The starting design was a 93-residue minibinder that lay against a GAF domain-containing protein from Bacillales, mainly through its first strand and third helix.

Target: MEGQEKFNYQEEIERFRKHFQFDFIGVALIQSANGETKWRFVSGNQSNRYKRIVLQTGKGVIGLVLKTGRPVIVEDVEQMIGKTNLYKYPLIIAEKLQSFGVIPLYKYNRVKGVLLVGYRSELLTSAVFTEFQRQVGPVFGEFYNKEMVESDGDK

Starting binder: MSNLNLETLTSPRLDDDGKLYEASIYKDKDTGEIYAGVKNLTDLSKPRVVVKLEDALKYEESPNENKEEIKEVYHLMFDDDLEYLKDVMKSVQ

The two are predicted to dock like this:
């Protein structure tokens, strides 16, 4: 294989959704020109509402991942977010997720987006989420290892 | 009344033309009344539009009112989708 094929976000998220049996998976990317973060690729969606959603850094769980670069798992939406706060999460409502996990996507040691996975009728365990993170890293090839860049920056 | 609990839906959204607007949910702590609001972020001279969420619900079921603000909020925030509006309303109560 000559390695000329460009990275296909849609193809990869569809592959991961099938493998882990996620009900929903989505990629949101920061637009370089205006700083807006939009859902660009989704699989398993029940509507097109993701197209209108723009994420803000530091707002809500997903926005916190964009700000801090730290993954977050919400094993049980009802228990961890609660019904009275759910209105702050339009994608979670629109896709009826009961559980979800969010990981940062890096390019050149900067968070450039997020990858969200979720279930509608079961809990997302930390074991499943850890294994997903382990497998997704090598596949998303244009994103750099944060640890390698941070090690250089510590000097 | 003085305890208007401002809960902003913190994610901006796109209108039909791809222009940015701010969607907000407000909750009156005294009455429990829920409001929804939209503000055009591409043209700041346009005023914020705020409506009672209950009025948006009633408009879809009985669309006899000629209230352009209700139509605008229902379209921009709820995609003219009654079930989504109901889901949001349940989550804020």
């Amino acid at each position: 294989m000559e390695g000329q094929e460009k990275f296909n976000y849609q193809e990869e998220i569809e592959r991961f959704r099938k493998h882990f049996q996620f009900d929903f998976i989505g990629v949101a990317l920061i637009q370089s020109a205006n700083g807006e973060t939009k859902w660009r690729f989704v699989s398993g969606n029940q509507s097109n509402r993701y197209k209108r959603i723009v994420l803000q850094t530091g707002k809500g769980v997903i926005g916190l991942v964009l700000k801090t670069g730290r993954p977050v798992i919400v094993e049980d939406v009802e228990q961890m977010i609660g019904k009275t706060n759910l209105y702050k999460y339009p994608l979670i409502i629109a896709e009826k997720l009961q559980s979800f996990g969010v990981i940062p996507l890096y390019k050149y040691n900067r968070v450039k987006g997020v990858l969200l996975v979720g279930y509608r009728s079961e809990l997302l365990t930390s074991a499943v989420f850890t294994e997903f993170q382990r497998q997704v890293g090598p596949v998303f090839g244009e994103f750099y290892n944060k640890e390698m860049v941070e090690s250089d920056g510590d000097k | 009344m003085s305890n208007l609990n401002l809960e902003t839906l913190t994610s901006p959204r796109l209108d039909d033309d791809g222009k940015l607007y701010e969607a907000s949910i407000y909750k009156d702590k005294d009455t429990g009344e829920i409001y929804a609001g939209v503000k055009n972020l591409t043209d700041l001279s346009k005023p914020r539009v705020v409506v009672k969420l209950e009025d948006a619900l009633k408009y879809e079921e009985s669309p006899n009112e000629n209230k352009e603000e209700i139509k605008e909020v229902y379209h921009l925030m709820f995609d003219d989708d009654l079930e989504y509006l109901k889901d949001v309303m349940k989550s804020v109560q």

Every structure and binding outcome described here was computed, and none was measured.

In strand 1, binder Pro12 and Leu14 made backbone hydrogen bonds with target Val54 and Arg52, while binder Asp16 formed a salt bridge with that arginine. Helix 3 covered a second patch, setting Tyr84 against target Arg49, Ile93 and Ala94, and Ser91 against target Leu86 and Tyr87. Each candidate was compared with the parent sequence, the best design up to that point.

## Candidate 1: D81E/S91V

Binder Asp81, in a loop, grazed target Arg49, while Ser91 hydrogen-bonded to the backbone of target Tyr87. With D81E/S91V installed, the binder was predicted to be inferior, and it could not be placed reliably. Valine lacks serine's hydroxyl, a plausible cost, although the two substitutions were not separated.

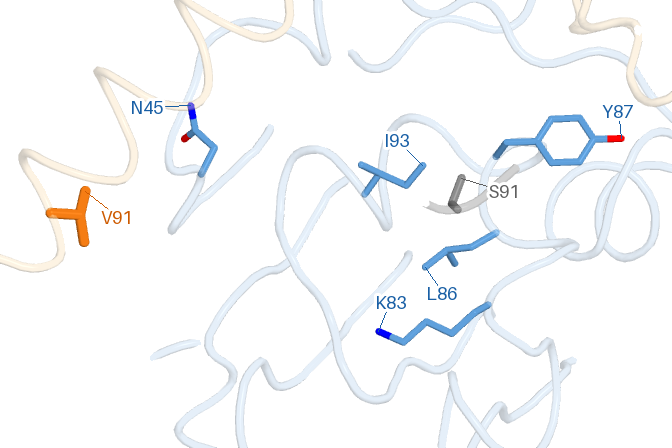
S91V overlaid on the parent's pose near target Leu86, Tyr87 and Ile93, with the old side chain gray, the new one orange and target residues blue. Throughout, dashed lines are the polar contacts of just the one model drawn; the text follows the consensus of the predictions, so the two can differ.

## Candidate 2: V92L

Binder Val92, just beyond helix 3, rested on target Tyr87. Taking on V92L resulted in a predicted loss of binding. No dependable pose emerged, so the contacts offered no explanation.

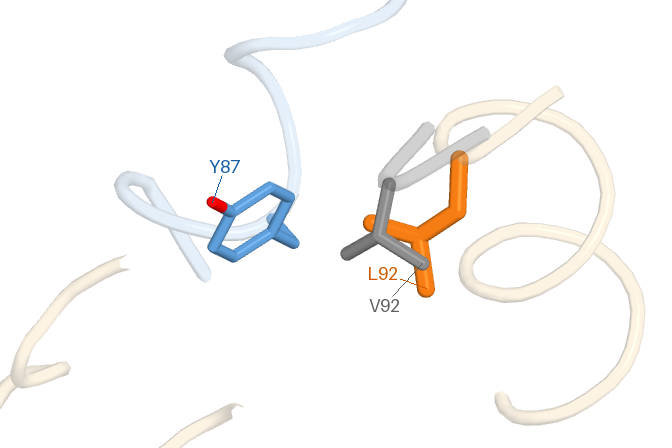
V92L beside target Tyr87.

## Candidate 3: E7K

Binder Glu7, in strand 1, only brushed target Tyr87. What E7K did was lower the predicted affinity, leaving the binder's position uncertain. An added positive charge may have been unwelcome on a surface rich in lysine and arginine.

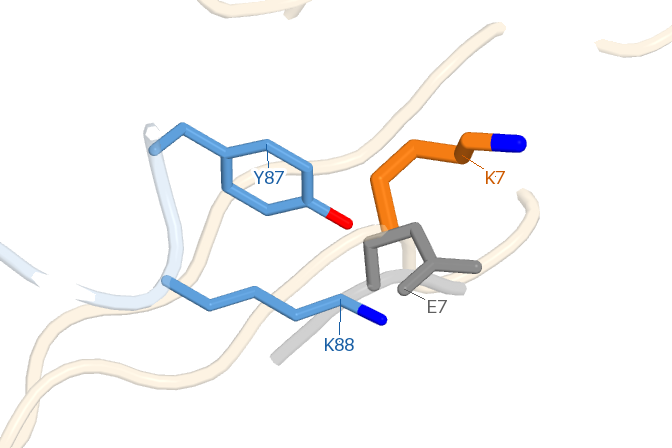
E7K overlaid on the parent's pose near target Tyr87 and Lys88.

## Candidate 4: E7A/R13F

This pair removed two charges from strand 1: Glu7, at the edge of target Tyr87, and Arg13, which lay against target Pro90. Checked in silico, E7A/R13F looked like a downgrade. Without a trustworthy pose, neither substitution could be singled out.

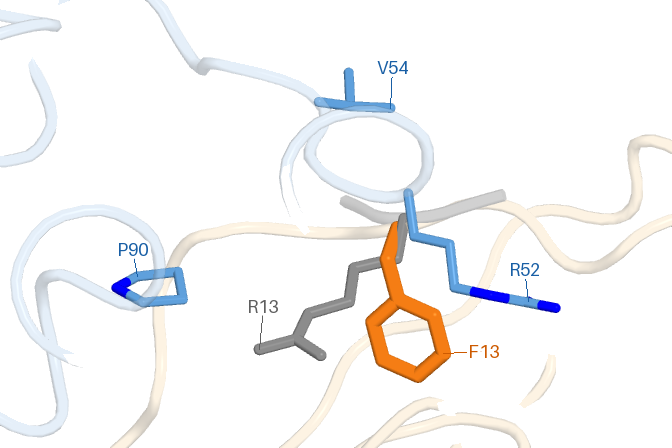
R13F with target Arg52, Val54 and Pro90.

## Candidate 5: Q93K

The binder's terminal Gln93 made glancing contact with target Thr84. In a word, the prediction for Q93K was worse. The complex was poorly defined, so repulsion from the target's basic surface remained only a guess.

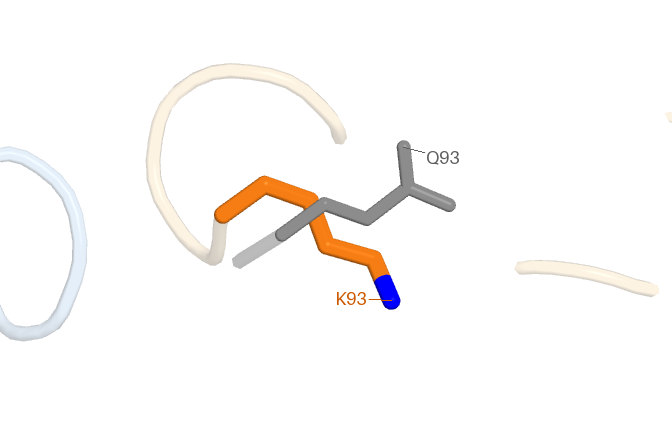
Q93K, with no target residue near enough to be drawn.

## Candidate 6: T10A/L20S

Binder Thr10, in strand 1, skimmed target Gln56 and Lys59, and Leu20, in strand 2, skimmed target Glu36 and Val54. Modeling suggested that, upon T10A/L20S, the binder gained affinity, and this became the parent sequence.

Ala10 now nestled against target Tyr87 and Lys88, while Ser20 had no persistent contact. Binder Arg13 gained a backbone hydrogen bond with target Val54 and a salt bridge with target Glu36, and binder Leu14 lost its backbone pairing with target Arg52. The strand had apparently slipped by one residue. A small side chain at position 10 may have allowed that, though Ser20 could have contributed indirectly.

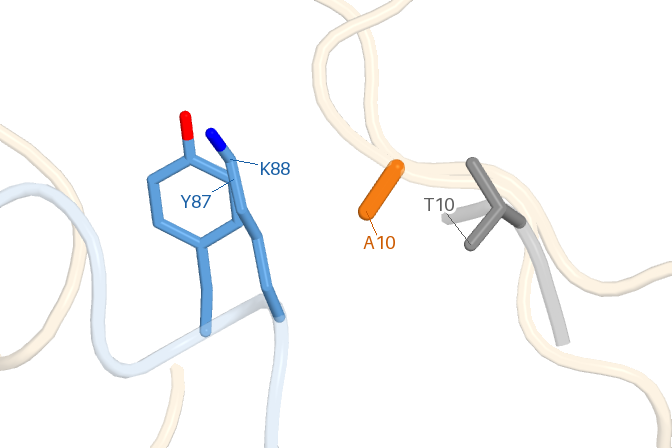
T10A near target Tyr87 and Lys88, with the old binder overlaid on the new pose.

## Candidate 7: Y84L/S91K

In helix 3, Tyr84 covered target Arg49, Ile93 and Ala94, and Ser91 touched target Leu86 and Tyr87. With Y84L/S91K installed, the modelled binder proved inferior. Leu84 no longer reached Ala94, Lys91 kept only Leu86, and binder Asp87 lost its salt bridge with target Lys96. Reduced coverage and the missing serine hydrogen bond could each have mattered.

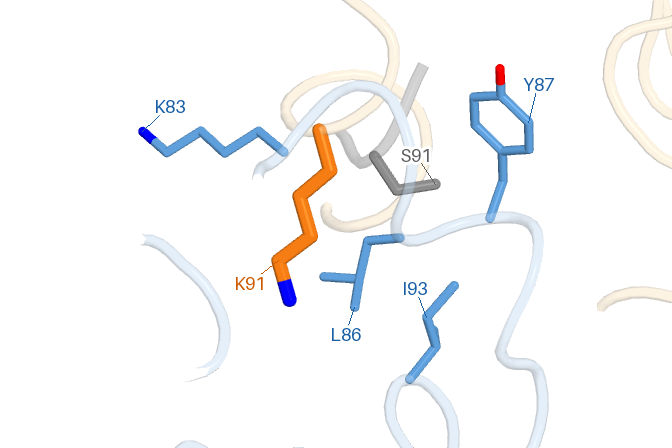
S91K among target Lys83, Leu86, Tyr87 and Ile93.

## Candidate 8: D15S

Binder Asp15, in strand 1, paired with the backbone of target Arg52 and formed a salt bridge with target Lys38, but sat near the like-charged target Glu36. Taking on D15S brought a large predicted loss of binding, with no reliable pose. In this parent, the salt bridge may have been worth more than relief from the repulsion.

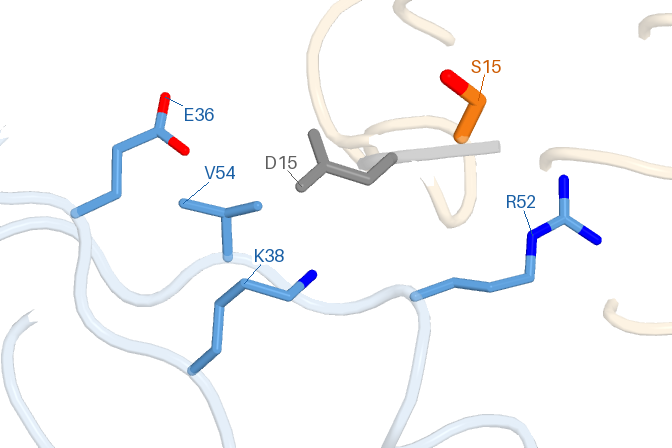
D15S overlaid on the parent's pose near target Glu36, Lys38 and Arg52.

## Candidate 9: P12Y

Binder Pro12, in strand 1, now sat against target Pro90. What P12Y did was raise the predicted affinity sharply, and it was carried forward.

Tyr12 kept the Pro90 contact. Elsewhere, binder Ser11 gained a hydrogen bond to target Lys59, binder Ile25 met target Tyr87, and binder Ser91 bonded to the backbone of target Lys83, although contacts with target Ile53 and Ile93 were lost. Proline lacks a backbone NH and suits strands poorly, so tyrosine probably let the strand settle while offering Pro90 an aromatic face.

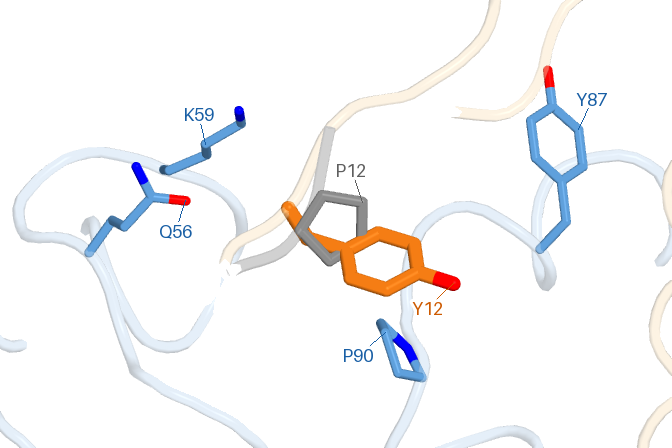
P12Y with target Gln56, Lys59, Tyr87 and Pro90.

## Candidate 10: S91E

Binder Ser91 by now hydrogen-bonded to the backbone of target Lys83, Leu86 and Tyr87. Checked in silico, S91E looked like a severe downgrade. Glu91 found no stable partner, the binder shifted, and contacts as distant as strand 1 were lost. Glutamate was probably too long for this niche, and its carboxylate could not donate hydrogen bonds to backbone carbonyls.

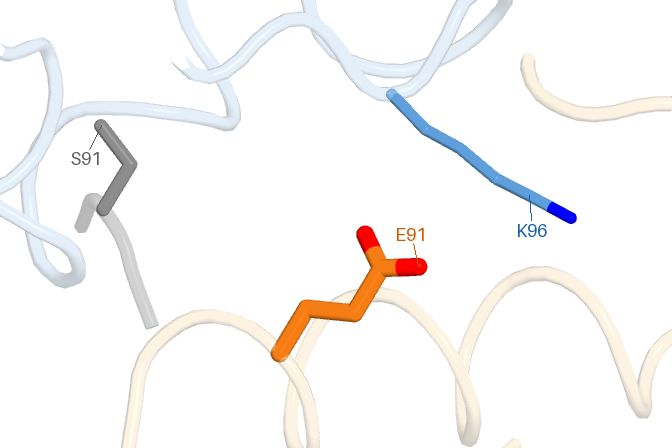
S91E with target Lys96, the old binder overlaid on the new pose.

## Candidate 11: A10L/L14V

Along strand 1, Ala10 touched target Tyr87 and Lys88, and Leu14 leaned on target Arg52. The computed verdict on A10L/L14V was much worse. Both positions kept their partners, but binder Ile25 lost target Tyr87, and the backbone of binder Leu76 lost a hydrogen bond to target Arg52. Extra bulk at 10 or shorter reach at 14 may have disturbed the surrounding fit.

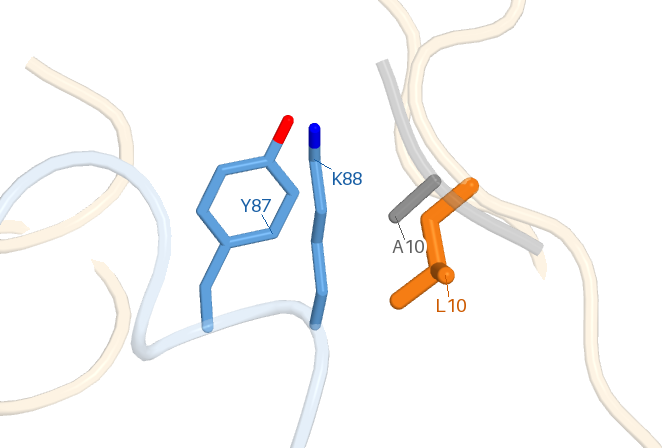
A10L against target Tyr87 and Lys88.

## Candidate 12: D15S/Y84H

Binder Asp15 still lay by target Lys38 and Glu36, and binder Tyr84 over target Arg49, Ile93 and Ala94. Modeling suggested that, upon D15S/Y84H, the binder gained affinity, and both substitutions entered the parent sequence.

Ser15 kept the backbone pairing with target Arg52 and hydrogen-bonded to Lys38 without repelling Glu36. His84 preserved the tyrosine's packing and added a hydrogen bond to Arg49. These gains apparently outweighed losses that included the salt bridge from binder Arg13 to Glu36. D15S alone had fared badly earlier, so its effect seemed to depend on context, perhaps on Tyr12 steadying the strand.

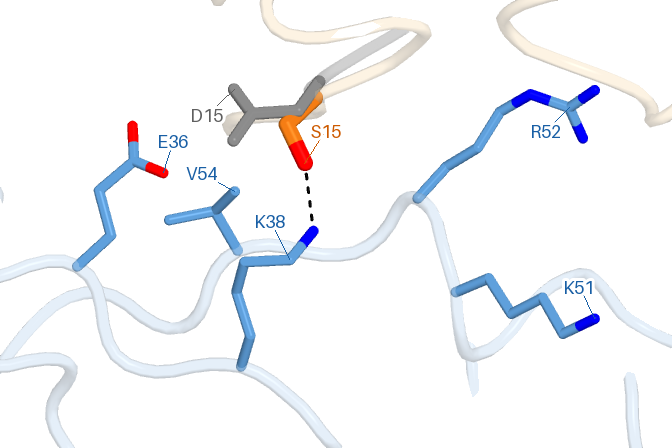
D15S with target Glu36, Lys38, Arg52 and Val54.

## Candidate 13: F78L/H84F

Binder Phe78, in helix 2, grazed target Arg49, to which binder His84 was hydrogen-bonded. With F78L/H84F installed, the binder was predicted to be far inferior. Leu78 remained peripheral, while Phe84 lost target Arg49 and Ala94 and held only target Ile93. A ring without a polar group seemed a poor match here, though F78L might also have disturbed the binder's own packing.

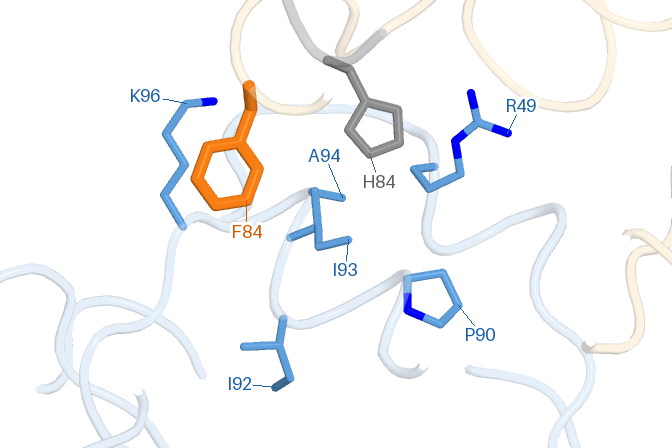
H84F with target Arg49, Ile93 and Ala94.

## Candidate 14: H84Y/V92L

Binder His84 spanned target Arg49, Ile93 and Ala94, and binder Val92 rested on target Tyr87. Taking on H84Y/V92L produced essentially no change in predicted binding, and the parent sequence was retained.

Tyr84 kept the packing without the hydrogen bond, and Leu92 still met Tyr87. Unless the two effects cancelled, tyrosine and histidine were about equally suitable, and this parent tolerated a leucine that the starting design had not.

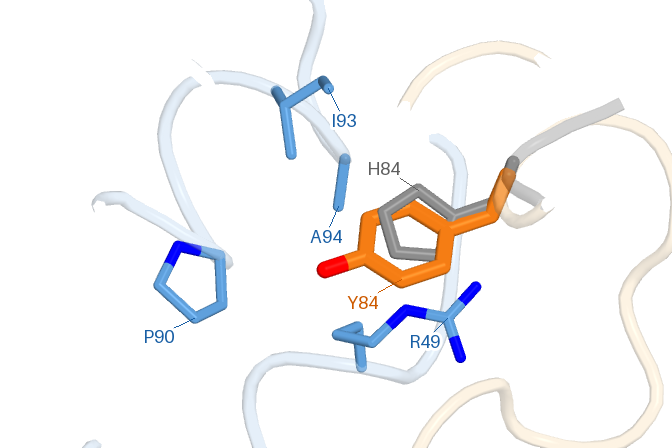
H84Y with target Arg49, Pro90, Ile93 and Ala94.

## Candidate 15: V88W

Binder Val88, in helix 3, lightly touched target Tyr87 and Ile93. What V88W did was lower the predicted affinity steeply. Trp88 made new contacts with target Lys83, Leu86 and Tyr87, but binder His84 lost target Ala94, and binder Asp87 lost target Ile93 and Lys96. The large indole probably levered the helix out of its seat.

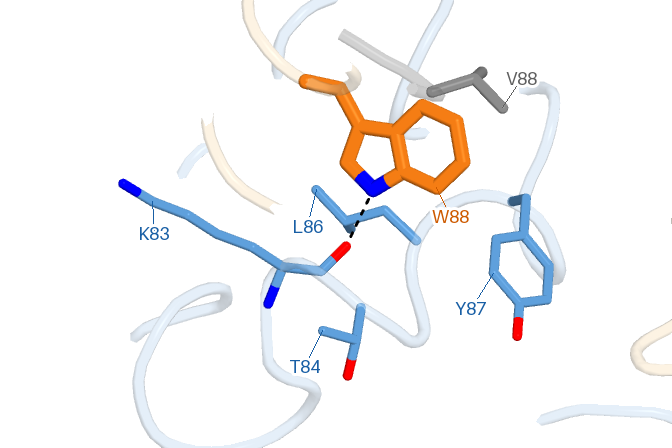
V88W near target Lys83, Leu86 and Tyr87, with the old binder overlaid on the new pose.

## Candidate 16: L14E/Q93T

Binder Leu14 lay along target Arg52, and the binder's terminal Gln93 against target Thr84. Checked in silico, L14E/Q93T looked like a downgrade. Glu14 kept Arg52 and gained a salt bridge with target Arg49, as did binder Asp79, while Thr93 had no lasting contact. The new ion pairs may not have repaid the cost of desolvating glutamate or releasing the tail.

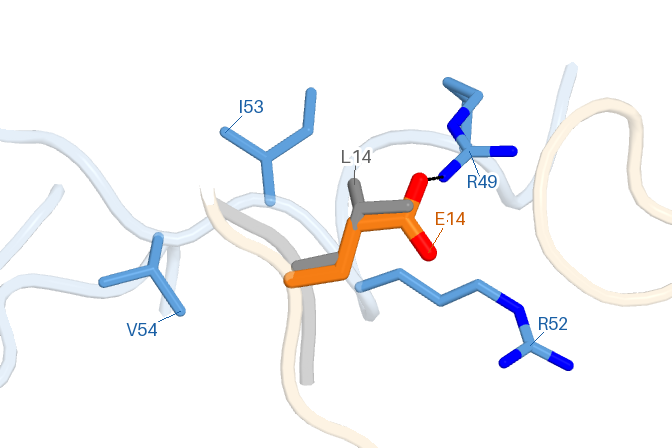
L14E with target Arg49, Arg52, Ile53 and Val54.

## The resulting design

The best design was candidate 12, which carried T10A/P12Y/D15S/L20S/Y84H. It was predicted to bind far better than the start, with a confidently modelled interface.

Final binder: MSNLNLETLASYRLSDDGKSYEASIYKDKDTGEIYAGVKNLTDLSKPRVVVKLEDALKYEESPNENKEEIKEVYHLMFDDDLEHLKDVMKSVQ

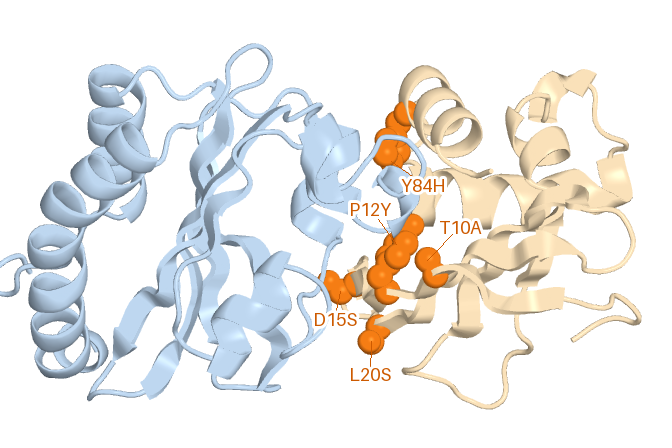
The final complex, with the target pale blue, the binder pale orange and side chains that differ from the start as orange spheres.

The predictions favored a binder whose first strand paired, through residues 13 and 15, with the backbone of target Val54 and Arg52. The clearest single gain was tyrosine in place of proline at 12, against target Pro90. Paired substitutions pointed less firmly to a small residue at 10, facing target Tyr87 and Lys88, and to leucine at 14. Position 15 supplied a polar partner for target Lys38, with serine acceptable only in the later background. Binder Asp16, His75 and Asp79 surrounded target Arg52.

On helix 3, the models preferred a polar aromatic, histidine or tyrosine, at 84, an intact salt bridge from Asp87 to target Lys96, and a small hydrogen-bond donor, serine, at 91 against the target backbone. They disfavored bulk at 88, larger or charged side chains at 91 and, in the starting design, lysine at 7 or 93. New contacts did not improve predicted binding when they came at the expense of the helix's fit.